# Changing a minibinder for the caspase-9 CARD domain

The target is the CARD domain of mouse caspase-9.

Target sequence: MDEADRQLLRRCRVRLVSELQVAELWDALLSRELFTRDMIEDIQQAGSGSRRDQARQLVTDLETRGRQALPLFISCLEDTGQGTLASLLQSG

Starting binder: SKKVEELKEKLKNKNLTIKEMQEIMYEILDLKREAAIEDGGYEPILEPGPDGYDYYKRNKPIGKNKKIIEELTKLLIEVENRLEAKEKEASQ

Predicted complex (target, then binder):
């Protein structure tokens, strides 16, 4: 992820952790190869395994997934009915 | 570590502005990433990005920095919660 995308993601972090519906994302993330199955399992087990803990870990690990990480993640949000969050990341 | 203790001390101030708390959050995220890299918990993605950095595959860390990462995660959650509360107050 380049620095501009990382800074955008970090500016949106609190809102993403609050609102992200991670249960809807796993299949989309895997099909786009944004995360491996092992990475998804680790994210699902993060902290207490709560939605917030999973969202925190997902957004943190997203910074490690290459230059297309943020565009692919936005596409996952759009495909899973999370267009408000997708729009937030596009308006930056 | 000295950085972790400095962050704990800064967070004792209950009058931090939103901007100051965001800057602390960004520093915590950087410290977590650096500690994870030092543990060997990331490796470059095989496909190079346009800027050549920040493309990491998440690995299982060797555990050298496990305790520091756990402490930073606790501080990160505290800052996120304080920022979320401040944002809700501002929207009222």
């Amino acid at each position: 992820m380049d620095e501009a995308d990382r800074q955008l993601l970090r500016r949106c972090r609190v809102r993403l952790v609050s609102e992200l519906q991670v249960a809807e994302l796993w299949d989309a993330l895997l099909s786009r190869e944004l995360f491996t199955r092992d990475m998804i399992e680790d994210i699902q087990q993060a902290g207490s395994g709560s939605r917030r803990d999973q969202a925190r870990q997902l957004v943190t690990d997203l910074e490690t997934r290459g230059r297309q990480a943020l565009p692919l993640f936005i596409s996952c949000l759009e495909d899973t009915g999370q267009g408000t969050l997708a729009s937030l990341l596009q308006s930056g | 570590s000295k950085k972790v203790e400095e962050l704990k001390e800064k967070l004792k101030n209950k009058n931090l502005t939103i901007k100051e708390m965001q800057e602390i959050m960004y520093e915590i995220l950087d410290l977590k990433r650096e500690a994870a890299i030092e543990d060997g918990g990331y490796e470059p993605i095989l496909e190079p990005g346009p800027d050549g950095y920040d493309y990491y595959k998440r690995n299982k860390p060797i555990g050298k920095n496990k305790k520091i990462i756990e402490e930073l995660t606790k501080l990160l959650i505290e800052v996120e919660n304080r920022l979320e509360a401040k944002e809700k107050e501002a929207s009222q």

All complexes here are computer models, and every binding outcome is a prediction drawn from them, not a measurement.

## The helical face and strand 1

The first step, L29->K in binder helix 2, is predicted to destabilize the complex strongly. The leucine lies against target R10 and R13, whereas the lysine variant cannot be placed on the target with any certainty. A positive charge between arginines is a likely cause. The starting design remains the incumbent, the best design so far.

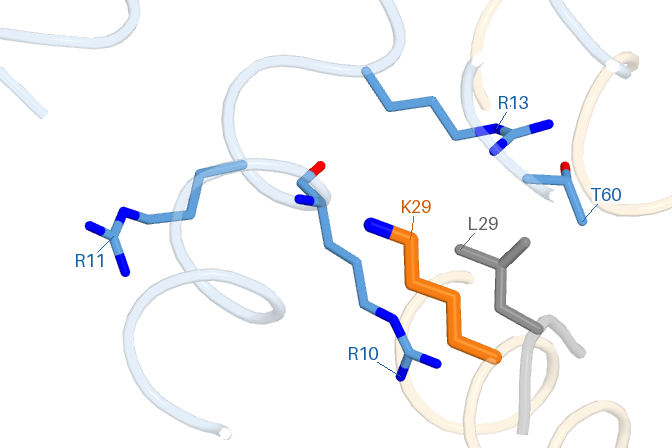
Binder L29->K, overlaid on the earlier pose near target R10, R11, R13 and T60, with the old side chain gray, the new one orange and target residues blue. Here and below, any dashes link polar atoms that lie close in one sampled model; only those that persist from model to model count as bonds in the text.

L76->I, in helix 3, leaves predicted stability essentially unchanged. Leucine and isoleucine are similar in size, and both only graze target R13. The incumbent keeps its leucine.

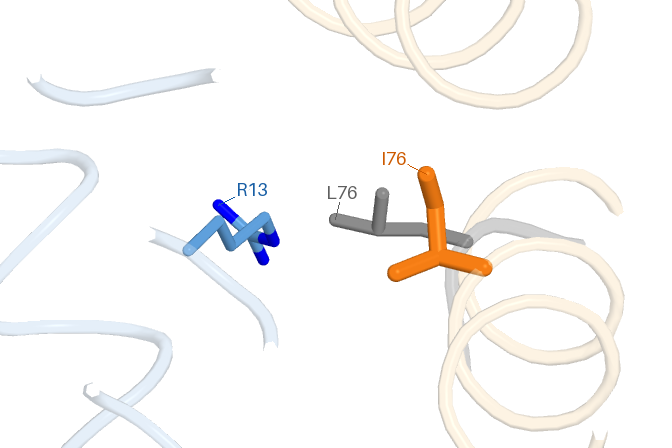
Binder L76->I beside target R13.

The pair L29->Q/Y42->M is also predicted to be about neutral and is not adopted. Glutamine only brushes target R10 and R13, and methionine, in strand 1, loosens the contact with target T64. Meanwhile, binder Y26 gains a backbone hydrogen bond with target R10. Position 29 thus seems able to take an uncharged polar residue of roughly leucine's size, at least in this pairing.

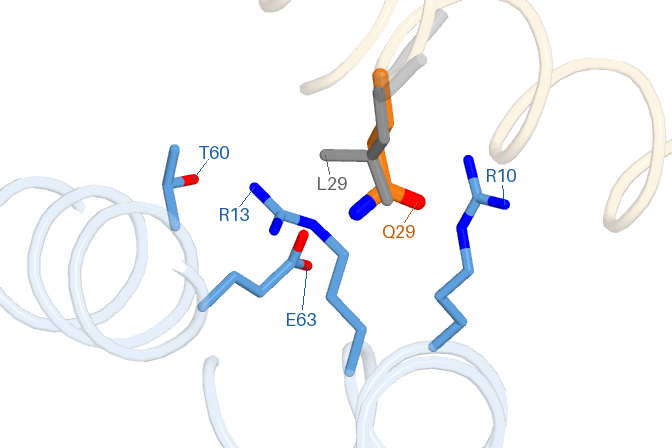
Binder L29->Q among target R10, R13, T60 and E63.

With Y42->F, the complex is predicted to be about as stable as before. Either ring rests on target T64, so the hydroxyl appears dispensable in this design. Tyrosine stays.

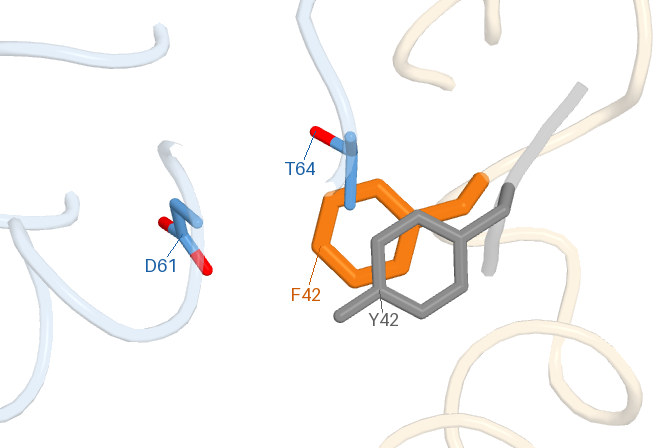
Binder Y42->F near target D61 and T64.

Strong destabilization is predicted for L76->F. The ring presses on target R13 and R56, and new contacts form with target R67 and M1. However, binder L29 leaves target R10, binder Y42 leaves target T64, and binder E84 loses its hydrogen bond to target S18. The extra bulk probably disturbs the fit across the interface, and the change is dropped.

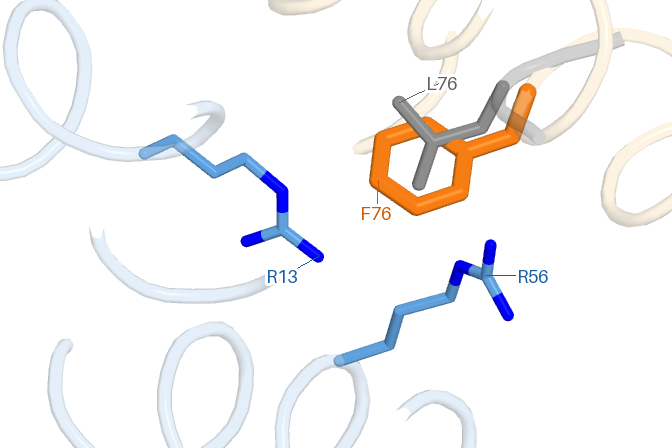
Binder L76->F beside target R13 and R56.

## The loops, strands and neighboring helices

D51->A/I62->K, both in loops, is predicted to stabilize the complex and becomes the incumbent. Binder D51 has no lasting target contact, but A51 nestles against target G66 and Q68 and forms a backbone-to-backbone hydrogen bond with R67. Binder P50 also reaches target E33, while binder Y55 leaves target G66. Position 62 stays clear of the target either way. Closer seating of the loop is a plausible explanation, though neither change is tested alone.

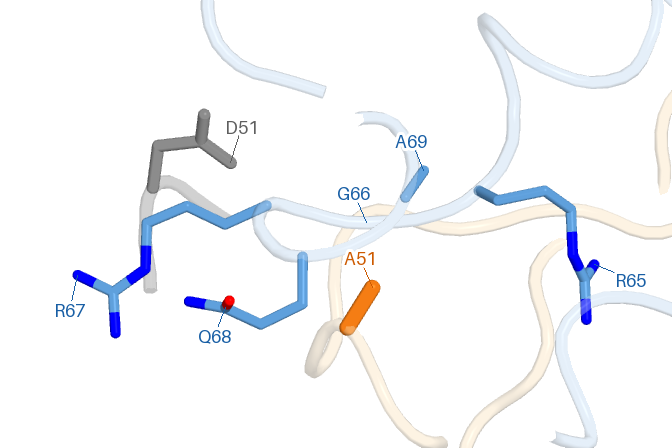
Binder D51->A beside target R65 through A69, with the old binder overlaid on the new pose.

The next step, Y26->W/E80->L, is predicted to be highly destabilizing and is discarded. In the incumbent, Y26 of helix 2 leans on target R10, and E80 of helix 3 forms salt bridges with target R13 and R56. The variant has no reliable pose. Leaving those arginines without their acidic partner could explain this, but the larger ring at 26 may also contribute.

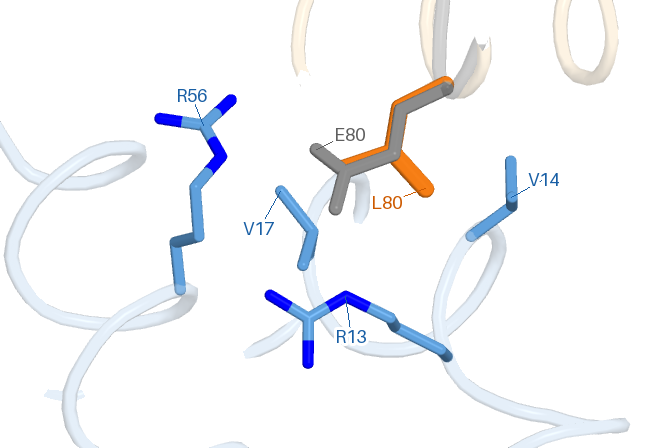
Binder E80->L, overlaid on the earlier pose near target R13, V14, V17 and R56.

A51->G neither stabilizes nor destabilizes the modeled complex appreciably. Glycine gives up the packing on target G66 and Q68 but hydrogen-bonds to the backbones of R67 and Q68. Binder D54 gains a salt bridge with target R67, while binder P50 leaves target E33. The backbone seems to matter more than the methyl group, and alanine is retained.

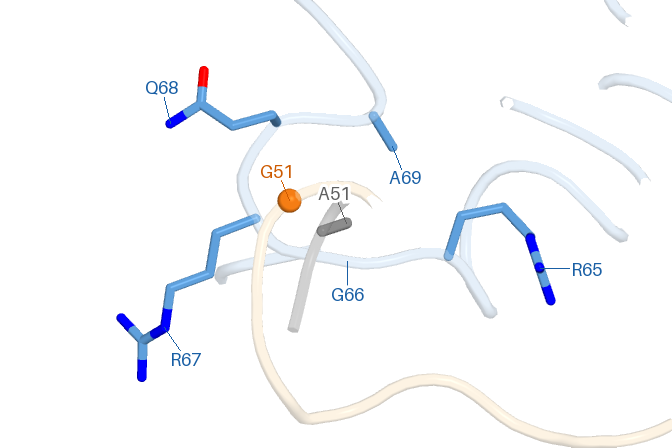
Binder A51->G beside target R65 through A69.

A more stable complex is predicted for R58->Y in strand 2, which is carried forward. Arginine forms a salt bridge with target D61. Tyrosine instead lies across target D38, M39 and D42 and hydrogen-bonds to D42. Binder D54 and K60 gain salt bridges with target R67 and D42, respectively, and binder L76 settles on target R56. A broad ring with a polar tip apparently suits this patch of methionine and acids better than a positive charge does.

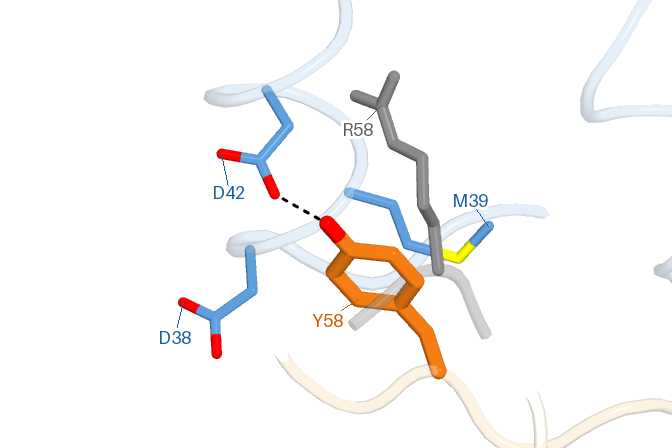
Binder R58->Y beside target D38, M39 and D42, with the old binder overlaid on the new pose.

Y42->G is predicted to destabilize the complex and is set aside. The incumbent's tyrosine packs against target T64 and now also hydrogen-bonds to target D61, and glycine does neither. Binder Y55 and Y56 also lose interactions with target T64 and R65. Since phenylalanine and methionine are tolerated in earlier steps, a substantial side chain here probably helps hold the strands in place.

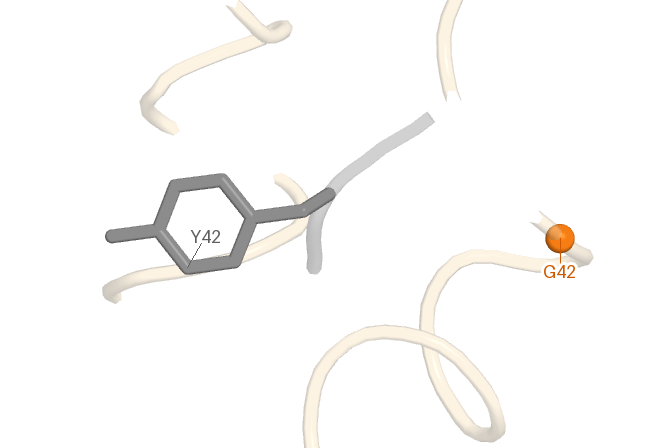
Binder Y42->G, with the old binder overlaid on the new pose and no target residue near enough to draw.

For L29->A, the prediction is a large loss of stability. Alanine reaches neither target R10 nor R13, and the salt bridges of binder D54 and K60 disappear, although binder M25 gains contact with target V14. The short side chain likely leaves a gap that leucine or glutamine can occupy. Leucine stays.

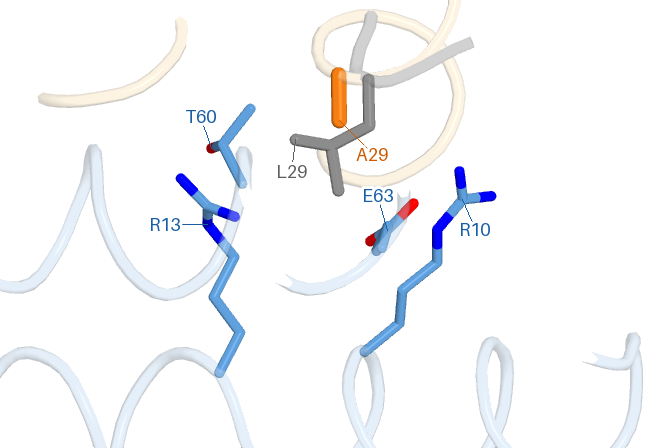
Binder L29->A among target R10, R13, T60 and E63.

Together, M25->L/K60->A are predicted to destabilize the complex, so neither is kept. Leucine in helix 2 touches target R13 as methionine does, but alanine in the loop cannot bridge to target D42. Binder Y42, D54 and Y56 also lose polar links to target D61, R67 and R65, respectively. The cost cannot be assigned to either change alone.

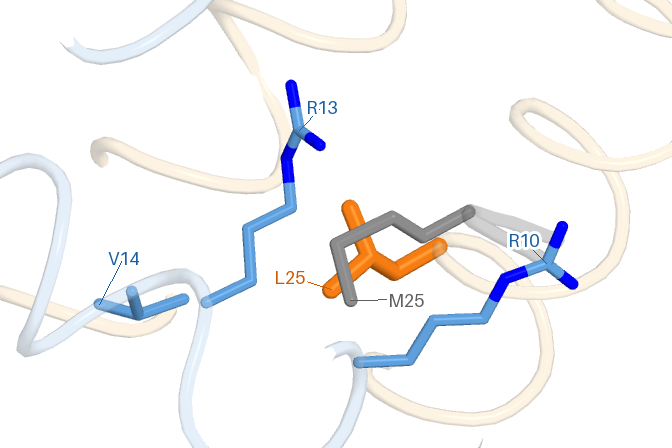
Binder M25->L near target R10, R13 and V14.

A51->Y makes little difference to predicted stability and is not taken up. Tyrosine preserves the backbone hydrogen bond with target R67, though not the one with Q68, and replaces binder P50 against target E33. Binder D54 gains contact with target M1. Glycine, alanine and tyrosine all keep the R67 link, which may be why size matters so little here.

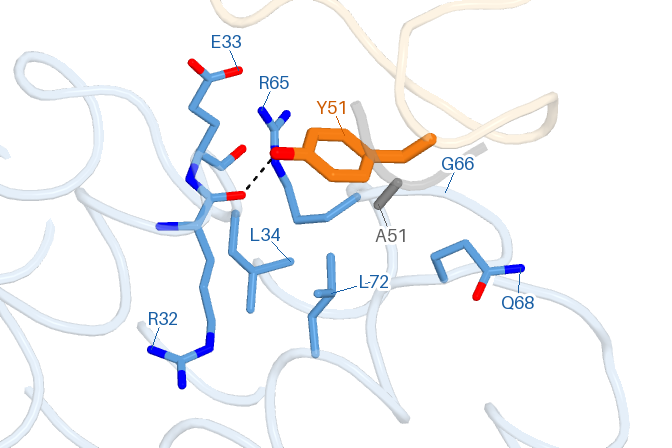
Binder A51->Y near target R32, E33, L34, R65, G66, Q68 and L72.

## The arginine-rich face and the target's 64–68 segment

In helix 3, I77->L/L83->Y is predicted to destabilize the complex severely. The new residues keep the old partners, target R56 for position 77 and V14 for position 83. Around them, binder L76 and E80 stop packing on target R56, binder M25 moves from target R13 to V14, and binder L29 picks up target T60. Altered shape at either position may unsettle the helices, and the incumbent stands.

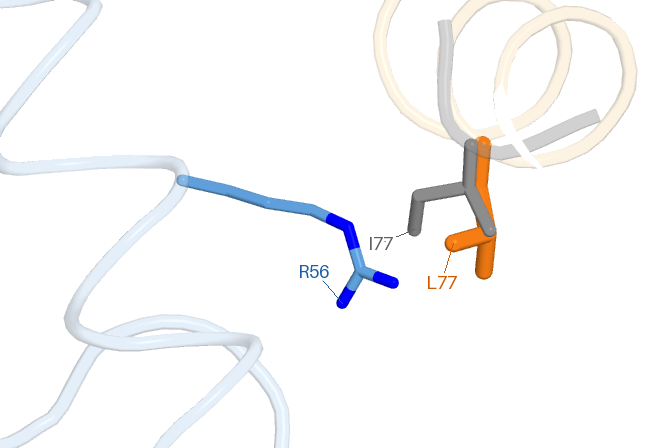
Binder I77->L beside target R56.

L29->F brings a steep predicted drop in stability and is rejected. The ring contacts target R10 and R13 and extends to T60, but binder M25 loses its hold on target R13. Taken with the other variants, this suggests a site for a medium-sized, uncharged residue, with phenylalanine too bulky.

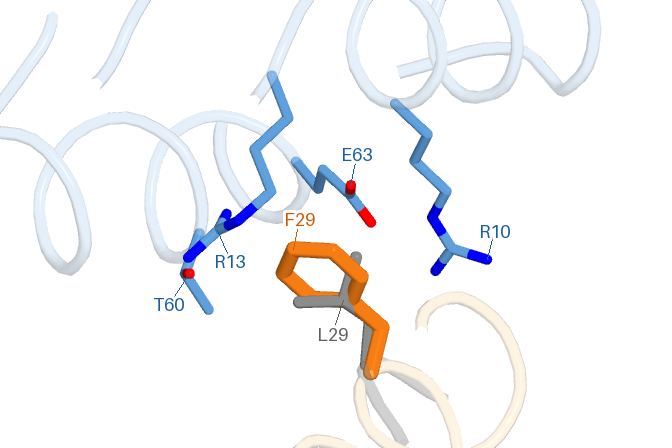
Binder L29->F among target R10, R13, T60 and E63.

The complex is predicted to be less stable with Y26->L. Both residues pack against target R10, so the contacts do not explain the difference. A flat aromatic ring may simply pair better with arginine. Tyrosine is kept.

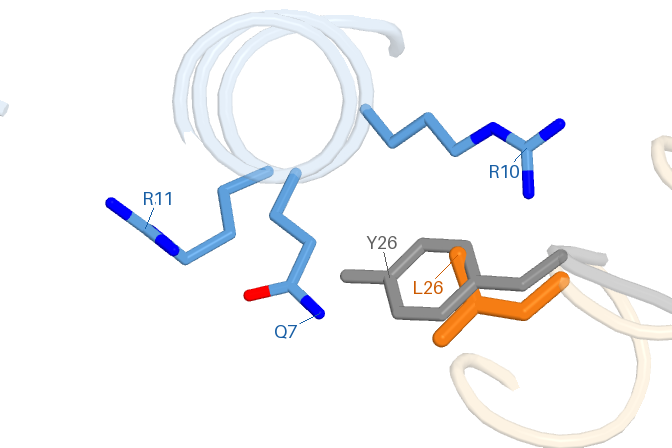
Binder Y26->L near target Q7, R10 and R11.

D54->L/Y56->S is predicted to be destabilizing and is not carried forward. In the loop, D54 hydrogen-bonds to the backbone of target G66 and forms a salt bridge with R67, whereas leucine only skims that stretch. In strand 2, serine retains Y56's backbone hydrogen bond with target R65 but loses both the packing and the backbone pairing with T64. Either change could loosen the binder's grip on this segment.

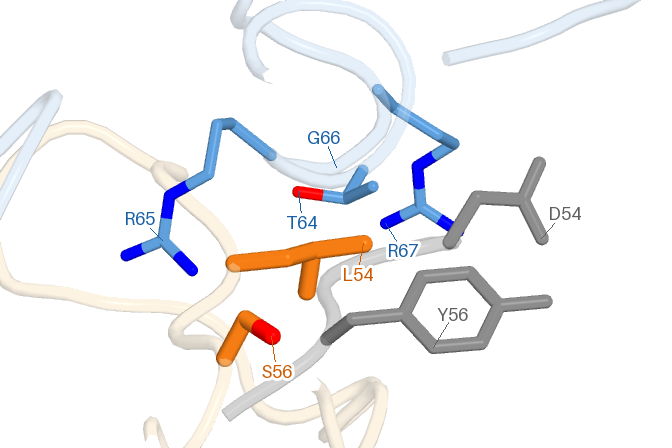
Binder D54->L/Y56->S along target T64 through R67, with the old binder overlaid on the new pose.

P48->A, a loop change, is predicted to stabilize the complex and gives the new incumbent. Neither residue has a persistent target contact, and binder K60 even loses its salt bridge with target D42, so the contacts offer no explanation. Removing proline's backbone constraint may let the loop settle more comfortably.

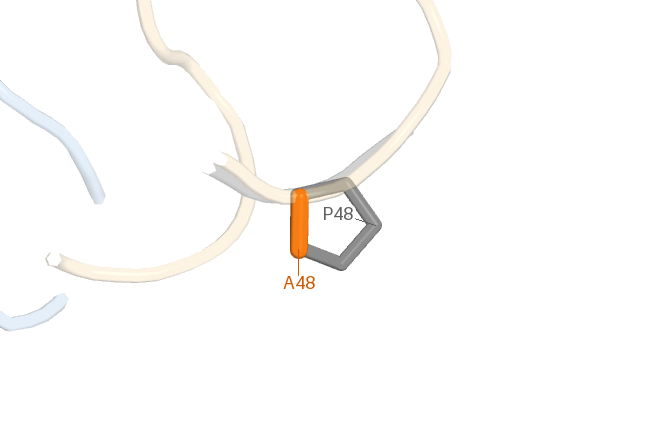
Binder P48->A, with no target residue near enough to draw.

With E80->D/E87->W in helix 3, the modeled complex is greatly destabilized, and the pair is dropped. Aspartate keeps the salt bridges with target R13 and R56. Tryptophan packs on target V14 and S18, where glutamate merely grazes V14 and R15. The binder shifts position: its L29 leaves target R13, its R33 loses a salt bridge with target E63, and its Y55 meets target M39 and D42. The shorter acid, the larger ring or both could drive this movement.

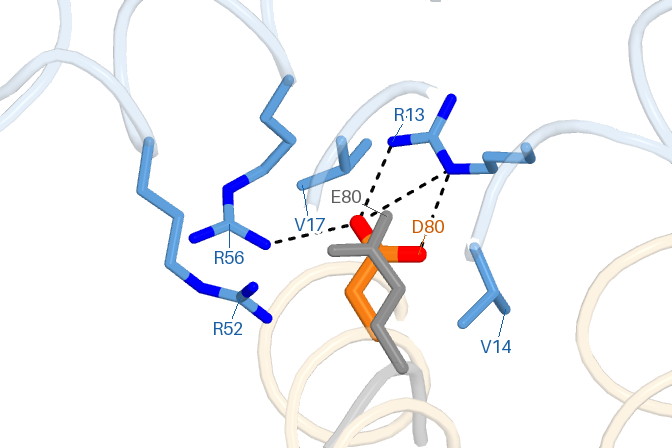
Binder E80->D among target R13, V14, V17, R52 and R56.

## The interface as a whole

The best design carries P48->A/D51->A/R58->Y/I62->K. Its interface is modeled with confidence, and its complex is predicted to be far more stable than the starting one.

Final binder: SKKVEELKEKLKNKNLTIKEMQEIMYEILDLKREAAIEDGGYEPILEAGPAGYDYYKYNKPKGKNKKIIEELTKLLIEVENRLEAKEKEASQ

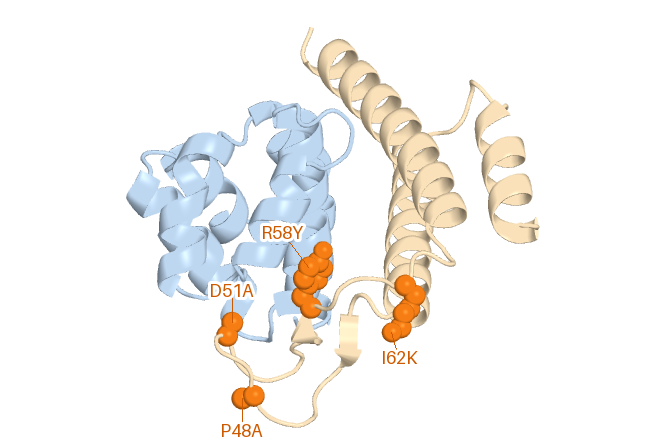
The final complex, with the target pale blue, the binder pale orange and side chains that differ from the start as orange spheres.

On the target's arginine-rich face, the predictions favor close packing supported by acids. Binder position 29 needs a medium-sized, uncharged side chain against target R10 and R13, and tyrosine is preferred to leucine at 26. Binder D30, E80 and E84 pair with target R10, R13/R56 and R52, respectively, while binder M25, L76, I77 and L83 supply nonpolar packing. The acids' individual contributions are not isolated.

Along target T64 to Q68, the models favor backbone hydrogen bonding from binder residues 51 to 56, supported by a sizable side chain at 42. Position 51 accepts small or large uncharged residues, and alanine is preferred to proline at 48. At 58, tyrosine is favored over arginine against target D38, M39 and D42.

The predictions argue against lysine, alanine or phenylalanine at 29, phenylalanine at 76 and glycine at 42. Every step that adds a larger aromatic ring to the contacting helices is predicted to destabilize the complex strongly, even when the ring gains contacts, although several of those steps include a second change.